The starting design is an 80-residue minibinder that rests its third and fourth helices and its C-terminal tail on a surface made mostly of loops. The target is a haloacid dehalogenase from the Rhizobium/Agrobacterium group. All complexes here are modelled, so structures and binding outcomes alike are predictions rather than measurements.

Target sequence: MSEWHSIWLMPAADDLQFFQAIVDDLSERFNTESFCPHLTLMEDMPRSRDDLAAALSHHFAGQTSFEAKINRVDGLPLFFRSLFAGFEAAGPLIGLKTRAVKAFERGEVESFMPHISLAYGVTEEQKAAPIADLSTRLTGKVIRFTEVVVTASAQSIPIKDWQIVYRHVLE

Starting binder: MNLTDEEIKNLTLEEFKEIMEEMAIEVKEVDDEEEKQKLLQDMYIFFMKKFQLTKDEKKKLEVQNYFYYLTKKYIGEYTP

Folding the sequences together gives this model.
């Protein structure tokens, strides 16, 4: 059926629960769709789950878990980047993106804007107060990343149908 | 853009797509970064109004997918 997959970097369980609570609260408040929080490394690839799982296992063997710090909460006039927690594209994050670009032969490092979305498709009016509040609460928070996953997801797939289909645990 | 919410709601999908593509082309063609950001914001506002005013789930997805297609084609990659 769907042959579209993405690669996500996942926070450790406690950090994931923390983000999920924010995503759920905002989705209820704004009547938008909730989703699984994640940091996208590669999106919308027409490659099978098995092919991508094999590539992940091979190219990310020995990759250690690591921490990164939220440096801002912001929003862009774009549906999937309308409200997010941002990270500096540096250190382990840019190293991991560089590895992903090589492993999957797709994308480019200089366009990488690492972020964890907090809400999708919110209006300029809706996002102003959450940006102010969440900037105070999240800026400087250290997030530990512990898995790289293959998801059955694409922008053409309804958000409610997105699912993780393979997990590679970082050391 | 000076369309009312009722006028936006009543746009056909084809009319919506034509207006959106004209906006996306204008964003790409403008050199001044400040003006470009204003136009992108206007485009997003128009898209969000149509998206929110569209109740049929299949049509909502099509509106969303077209906005994504245009931003990728004319503006750059903005992915989830």
């Amino acid at each position: 059926m769907s042959e579209w997959h993405s690669i996500w970097l996942m926070p450790a369980a406690d950090d994931l629960q923390f983000f999920q609570a924010i995503v759920d609260d905002l989705s209820e408040r704004f009547n938008t769709e909730s989703f699984c929080p994640h940091l996208t490394l590669m999106e919308d690839m027409p490659r099978s789950r098995d092919d991508l799982a094999a590539a992940l296992s091979h190219h990310f063997a020995g990759q250690t878990s690591f921490e990164a710090k939220i440096n801002r909460v912001d929003g862009l006039p774009l549906f999937f980047r309308s409200l997010f927690a941002g990270f500096e594209a540096a250190g382990p994050l840019i190293g991991l993106k560089t590895r992903a670009v090589k492993a999957f032969e797709r994308g480019e490092v200089e366009s990488f804007m690492p972020h964890i979305s907090l809400a999708y498709g919110v209006t300029e009016e809706q996002k102003a107060a959450p940006i102010a509040d969440l900037s105070t609460r999240l800026t400087g928070k250290v997030i530990r990343f512990t898995e790289v996953v293959v998801t059955a997801s694409a922008q053409s797939i309804p958000i409610k149908d997105w699912q993780i289909v393979y997990r590679h645990v970082l050391e | 853009m000076n369309l009312t919410d009722e006028e936006i709601k009543n746009l056909t999908l084809e009319e919506f797509k034509e207006i959106m593509e004209e906006m996306a082309i204008e964003v790409k063609e403008v050199d001044d970064e400040e003006e470009k950001q204003k136009l992108l914001q206007d485009m997003y506002i128009f898209f969000m109004k149509k998206f929110q005013l569209t109740k049929d789930e299949k049509k909502k997805l099509e509106v969303q997918n077209y906005f994504y297609y245009l931003t990728k084609k004319y503006i750059g990659e903005y992915t989830p």

Binder helix 3 lies along target Pro77, Leu78 and Phe79 and reaches the target segment from Gly121 to Glu124. Helix 4 also covers target Leu78 and Phe79, while the tail makes backbone hydrogen bonds to target Thr40 and Arg81. Each mutation is made in the binder, on the current lead, which at first is the starting design.

## Mutant 1: Phe51→Ile

Binder Phe51, in helix 3, rests against target Phe79. The prediction for Phe51→Ile against the current lead: worse. The mutant has no reliable placement on the target, so its contacts cannot be read. A shorter, branched side chain may be a poor substitute for ring-to-ring packing. Phe51 stays.

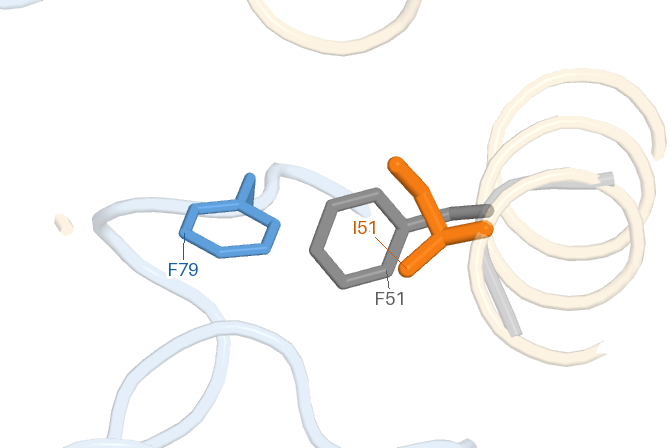
Phe51→Ile laid onto the earlier design's pose, with the old side chain in gray, the new one in orange and target Phe79 in blue. Each close-up shows one of several predicted models, with close polar atoms joined by dashes; only those that persist from model to model count as bonds in the text.

## Mutant 2: Tyr78→Pro

Binder Tyr78, in the tail, lies against target Leu78 and Arg81. In the model, the Tyr78→Pro variant looks like neither a better nor a worse binder than the current lead. Proline only grazes target Glu43 and Arg81, while binder Leu40 picks up target Leu78. That contact, or a stiffer tail, may offset the missing ring. The lead keeps Tyr78.

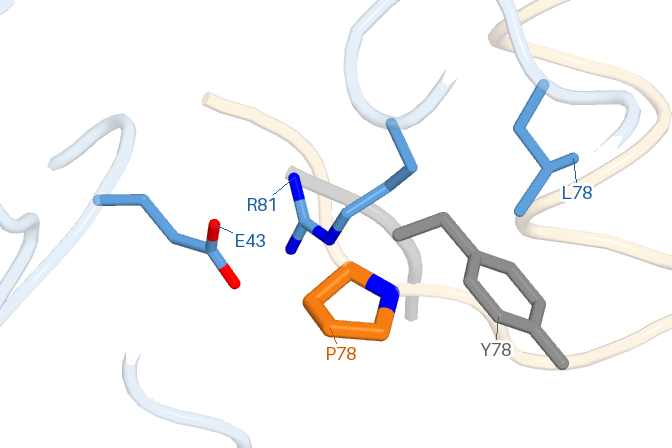
Tyr78→Pro with target Glu43, Leu78 and Arg81.

## Mutant 3: Gln41→Lys

Binder Gln41, in helix 3, touches target Glu124 and hydrogen-bonds to it. Variant Gln41→Lys behaves as an improved binder in the prediction and becomes the current lead. Lysine still lies against Glu124, without the hydrogen bond, and binder Tyr44 now reaches that glutamate too. A positive charge beside the acid probably helps, although no salt bridge appears.

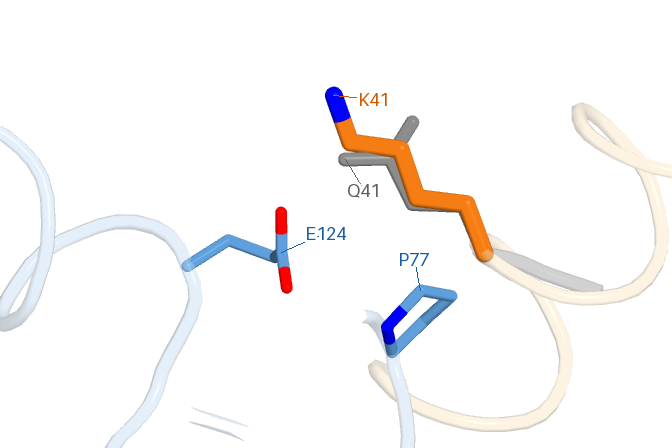
Gln41→Lys with target Pro77 and Glu124.

## Mutant 4: Lys41→Ser

Binder Lys41 leans on target Glu124. The Lys41→Ser variant is predicted to bind the target less tightly than the current lead. Serine only brushes target Pro77. Binder Tyr44 loses target Glu124, and binder Tyr68 loses its hydrogen bond to target Asp44. Serine likely lacks both the reach and the charge to engage Glu124, and Lys41 is kept.

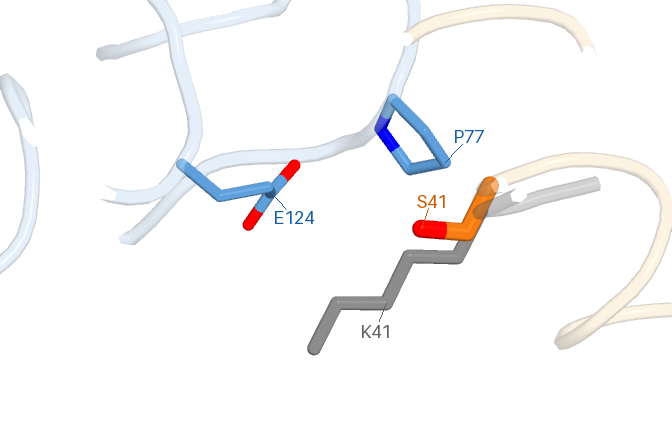
Lys41→Ser beside target Pro77 and Glu124.

## Mutant 5: Leu40→Gly

Binder Leu40, in helix 3, sits against target Pro77. For the Leu40→Gly variant, predicted affinity falls sharply relative to the current lead. The modelled placement is too uncertain to give contacts. Glycine removes a nonpolar side chain and tends to loosen helices, and either effect could be responsible. Leu40 remains.

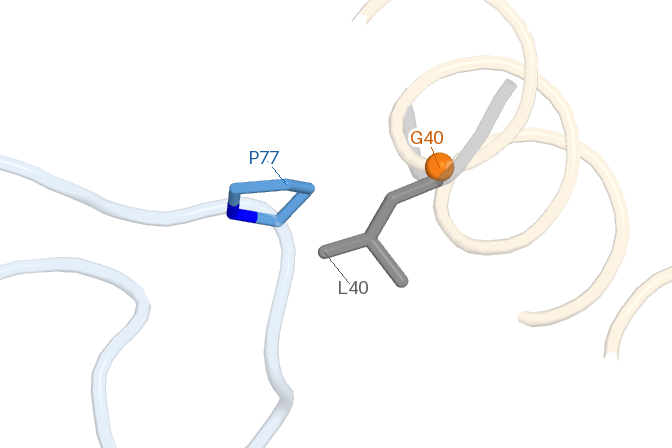
Leu40→Gly laid onto the earlier design's pose, with target Pro77.

## Mutant 6: Leu61→Ile

Binder Leu61, in helix 4, has no consistent contact with the target. The computed result for Leu61→Ile against the current lead: worse. Isoleucine makes no lasting contact either, so contacts do not explain the loss. Its beta branch may suit the helix less well. Leu61 stays.

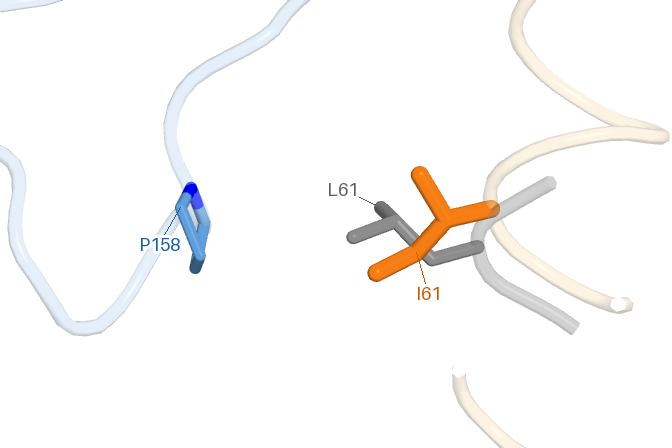
Leu61→Ile with target Pro158.

## Mutant 7: Phe51→Trp

Binder Phe51 meets the ring of target Phe79. The modelled Phe51→Trp variant looks like a worse binder than the current lead. Tryptophan still touches Phe79, so the contacts offer no clear cause. With isoleucine also worse, the position seems to prefer the size and shape of phenylalanine, which is retained.

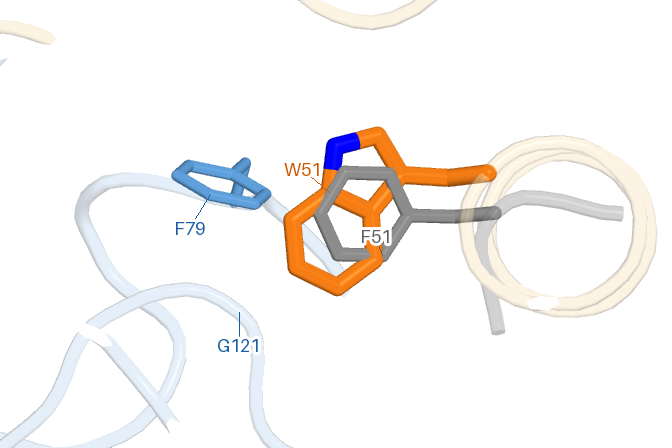
Phe51→Trp with target Phe79 and Gly121.

## Mutant 8: Glu18→Lys

Binder Glu18, in helix 2, does not steadily engage the target. Variant Glu18→Lys is predicted to behave as a binder equivalent to the current lead. Lysine finds no partner either, and the charge reversal is probably too far from the interface to matter. It is not carried forward.

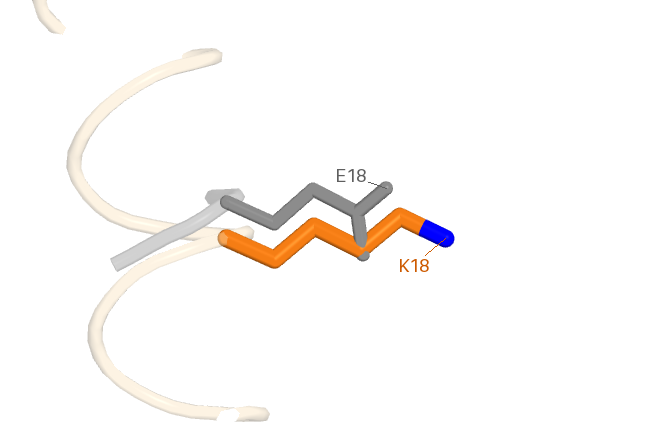
Glu18→Lys, with no target residue close enough to draw.

## Mutant 9: Gln64→Arg

Binder Gln64, in helix 4, contacts target Phe79. The complex with the Gln64→Arg variant is computed to be tighter than that of the current lead, and this mutant takes over. Arginine keeps Phe79, adds target Phe80 and hydrogen-bonds to the backbone of target Gln155 and Ile157. Binder Leu61 gains target Pro158, though binder Tyr44 slips off target Glu124. The gain plausibly comes from a long side chain that can lie along aromatic rings while its tip donates hydrogen bonds to a second loop.

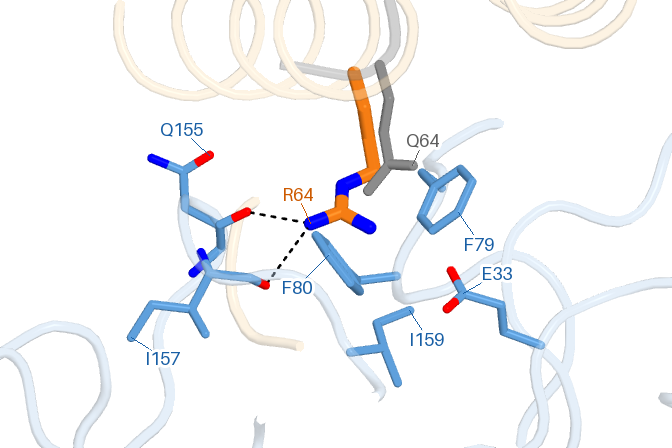
Gln64→Arg among target Phe79, Phe80, Gln155 and Ile157.

## Mutant 10: Arg64→Met

Binder Arg64 links target Phe79 and Phe80 to the backbone of target Gln155 and Ile157. For the Arg64→Met variant, expected affinity falls far below that of the current lead. Methionine holds only Phe79, and binder Leu61 loses target Pro158. A long nonpolar chain cannot donate hydrogen bonds, which suggests that arginine's polar tip matters. Arg64 is kept.

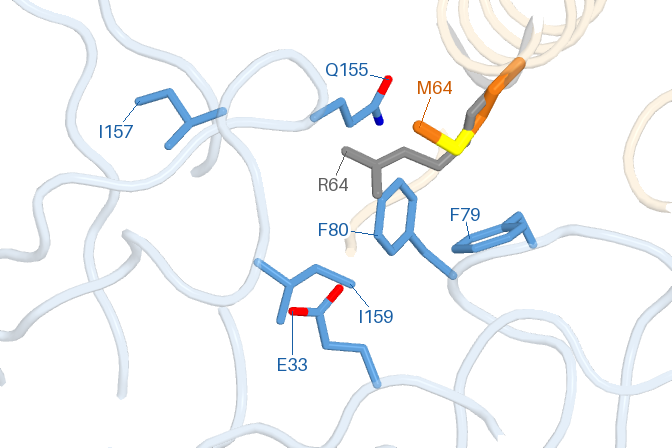
Arg64→Met with target Phe79, Phe80, Gln155 and Ile157.

## Mutant 11: Phe47→Leu

Binder Phe47, in helix 3, presses on target Phe79. The prediction for Phe47→Leu against the current lead: worse. Leucine keeps that contact, and binder Tyr44 and Met48 now touch Phe79 as well. The added contacts apparently do not make up for a broad aromatic face, so Phe47 remains.

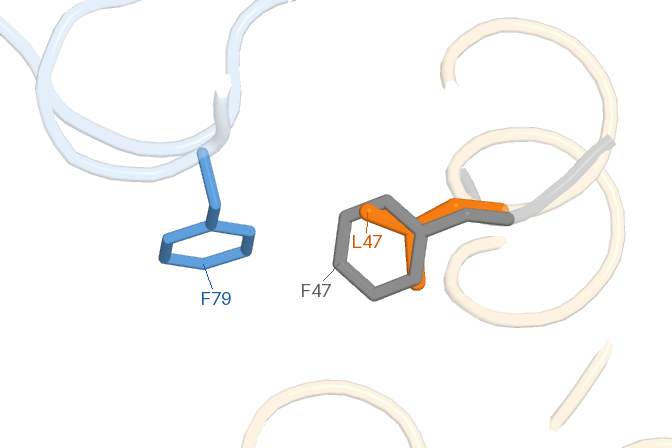
Phe47→Leu beside target Phe79.

## Mutant 12: Phe67→His

Binder Phe67, in helix 4, covers target Leu78. In the model, the Phe67→His variant looks like a better binder than the current lead and replaces it. Histidine stays on Leu78, and the changes lie elsewhere. Binder Lys72 forms a salt bridge with target Glu43, binder Tyr78 meets target Phe80, and the backbone of binder Pro80 hydrogen-bonds to target His115. Binder Leu40 eases away from target Pro77. The smaller ring may let helix 4 and the tail settle more closely.

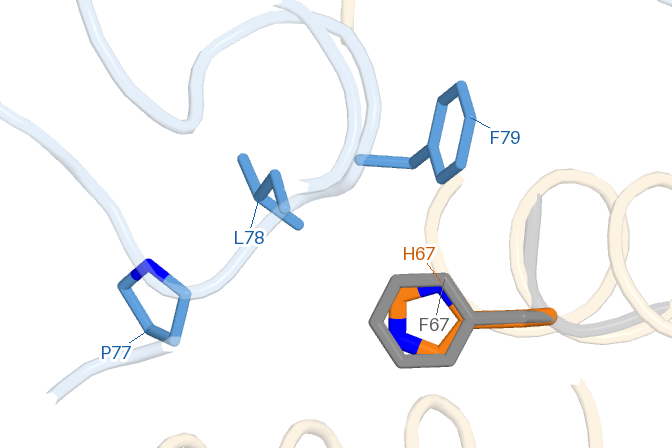
Phe67→His with target Pro77, Leu78 and Phe79.

## Mutant 13: His67→Tyr

Binder His67 rests on target Leu78. Variant His67→Tyr behaves as a severely compromised binder in the prediction. Tyrosine only skims target Pro77, Leu78 and Phe79. Binder Thr71 loses Leu78, binder Lys72 its salt bridge to target Glu43, and binder Arg64 its hydrogen bond to target Ile157. Arg64 gains a salt bridge to target Glu33 and binder Leu40 returns to Pro77, without rescuing the result. Histidine, phenylalanine and tyrosine rank from best to worst as they grow, suggesting limited room here. His67 stays.

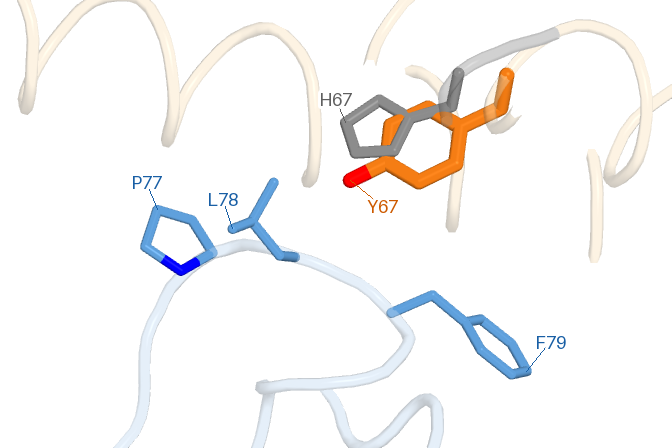
His67→Tyr beside target Pro77, Leu78 and Phe79.

## Mutant 14: Tyr44→Leu

In the current lead, Tyr44 of binder helix 3 touches target Pro77, Leu78 and Glu124 and hydrogen-bonds to the backbone of target Val122. The Tyr44→Leu variant is predicted to bind far less tightly than the lead. Leucine retains only Pro77. Binder Phe51 and His67 lose target Phe79 and Leu78 respectively, although binder Leu40, Met48 and Arg64 each gain a partner. Leucine seems unable to span the two target segments as tyrosine does. Tyr44 is kept.

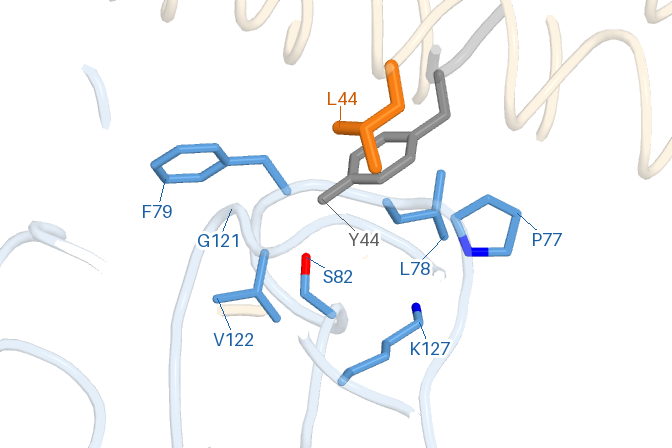
Tyr44→Leu with target Pro77, Leu78, Phe79 and Val122.

## Mutant 15: Met48→Phe

Binder Met48, in helix 3, lies over target Gly121. For the Met48→Phe variant, computed affinity falls relative to the current lead. The ring keeps Gly121 and adds target Phe79 and Thr123. New polar contacts also join binder Tyr44 to target Ser82, and binder Glu77 to target Lys97 and Ser111. These gains leave the decline unexplained, though flexible methionine may fit more comfortably than a rigid ring. Met48 remains.

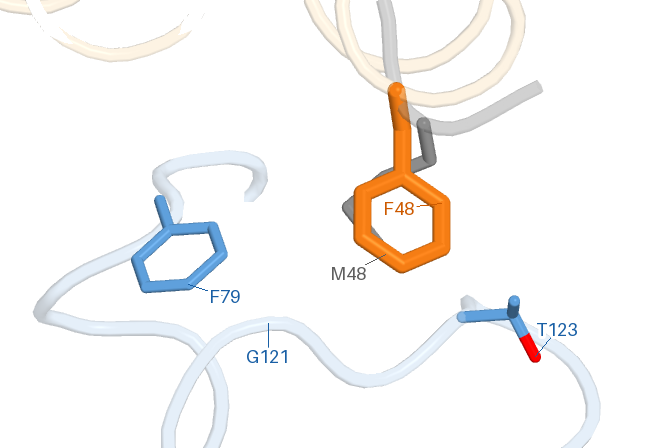
Met48→Phe with target Phe79, Gly121 and Thr123.

## Mutant 16: Leu40→Met

Binder Leu40 now makes only glancing contact with target Pro77. The prediction for Leu40→Met against the current lead: equivalent. Methionine sits more fully against Pro77, with no evident benefit. Taken with the glycine result, this suggests that a helix-friendly nonpolar residue matters more than the contact itself. The lead keeps Leu40.

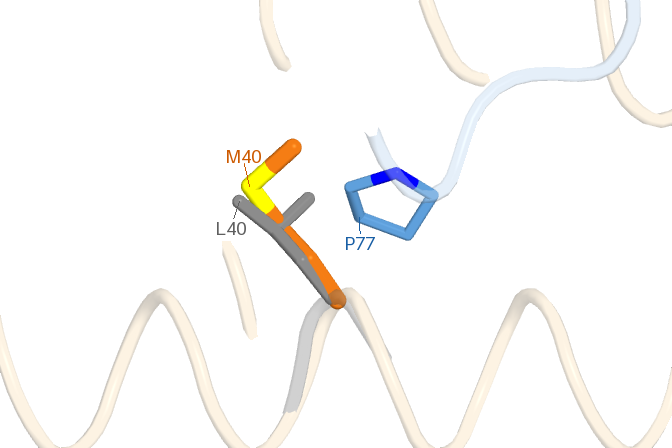
Leu40→Met beside target Pro77.

## Mutant 17: Arg64→Met alongside His67

With His67 in the binder, Arg64 still touches target Phe79 and Phe80 and bonds to the backbone of target Gln155 and Ile157. The modelled Arg64→Met variant looks like a worse binder than the current lead. Methionine reaches both rings this time, and binder Tyr68 hydrogen-bonds to target Asp44, which may explain why the drop is smaller than before. The backbone hydrogen bonds are again missing, and binder Leu61 loses target Ser156 and Pro158. Releasing that loop is the likely cost, and Arg64 stays.

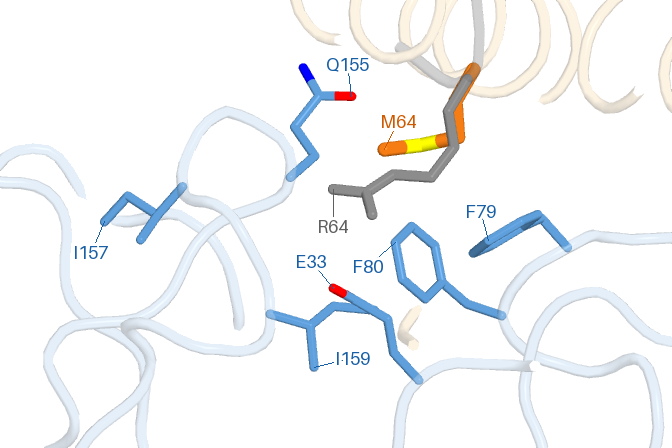
Arg64→Met among target Phe79, Phe80, Gln155 and Ile157.

## Mutant 18: Tyr44→His

Binder Tyr44 spans from target Pro77 and Leu78 to target Glu124 and the Val122 backbone. Variant Tyr44→His is predicted to behave as a much poorer binder than the current lead. Histidine keeps Pro77 and Leu78 but loses Glu124 and the hydrogen bond to Val122. Binder Lys41 also leaves Glu124, while binder Tyr68 gains a hydrogen bond to target Asp44. Since leucine fares badly too, the position probably needs tyrosine's length and hydroxyl together. Tyr44 is retained.

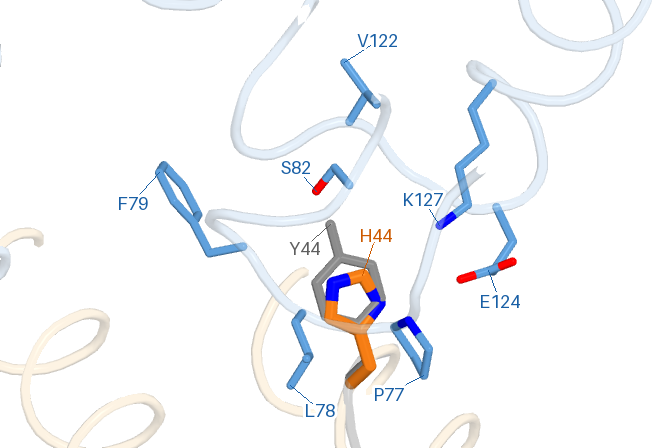
Tyr44→His with target Pro77, Leu78, Val122 and Glu124.

## The final design and what the target favors

The best design of the series is Gln41→Lys/Gln64→Arg/Phe67→His. It is predicted to bind far better than the starting design, and its interface is modelled with confidence.

Final binder: MNLTDEEIKNLTLEEFKEIMEEMAIEVKEVDDEEEKQKLLKDMYIFFMKKFQLTKDEKKKLEVRNYHYYLTKKYIGEYTP

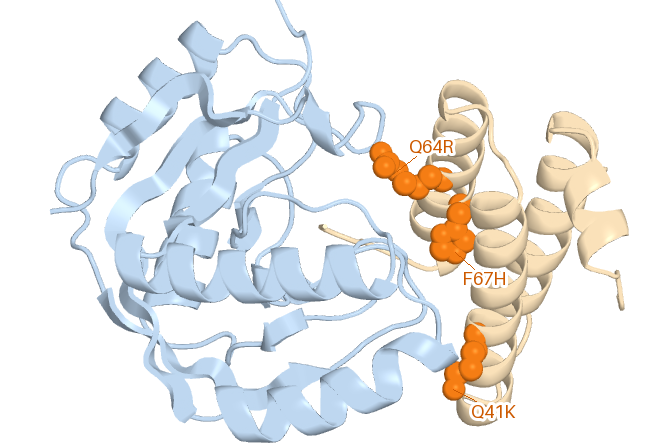
The whole final complex, with the target in pale blue, the binder in pale orange and the side chains that differ from the start as orange spheres.

The predictions favor a binder that wraps the nonpolar target loop from Pro77 to Phe80 and hydrogen-bonds to the backbone of neighboring loops. Binder Tyr44 and Arg64 each do both jobs, the tyrosine reaching target Val122 and the arginine reaching target Gln155 and Ile157.

Around those anchors, the favored binder has phenylalanines at 47 and 51 against target Phe79, a compact histidine at 67 on target Leu78, a flexible methionine at 48 over target Gly121, and a long, positive lysine at 41 beside target Glu124. Leucine or methionine serves at binder position 40, and leucine is preferred to isoleucine at 61. The tail adds backbone hydrogen bonds, and proline at binder position 78 is tolerated in the starting design.

The predictions argue most strongly against glycine at binder position 40, shorter side chains at 44, a nonpolar tip at 64 and tyrosine at 67. They also disfavor extra bulk at 48 and 51. On this surface, well-fitted side chains and well-placed hydrogen bonds appear to count for more than simply touching more of the target.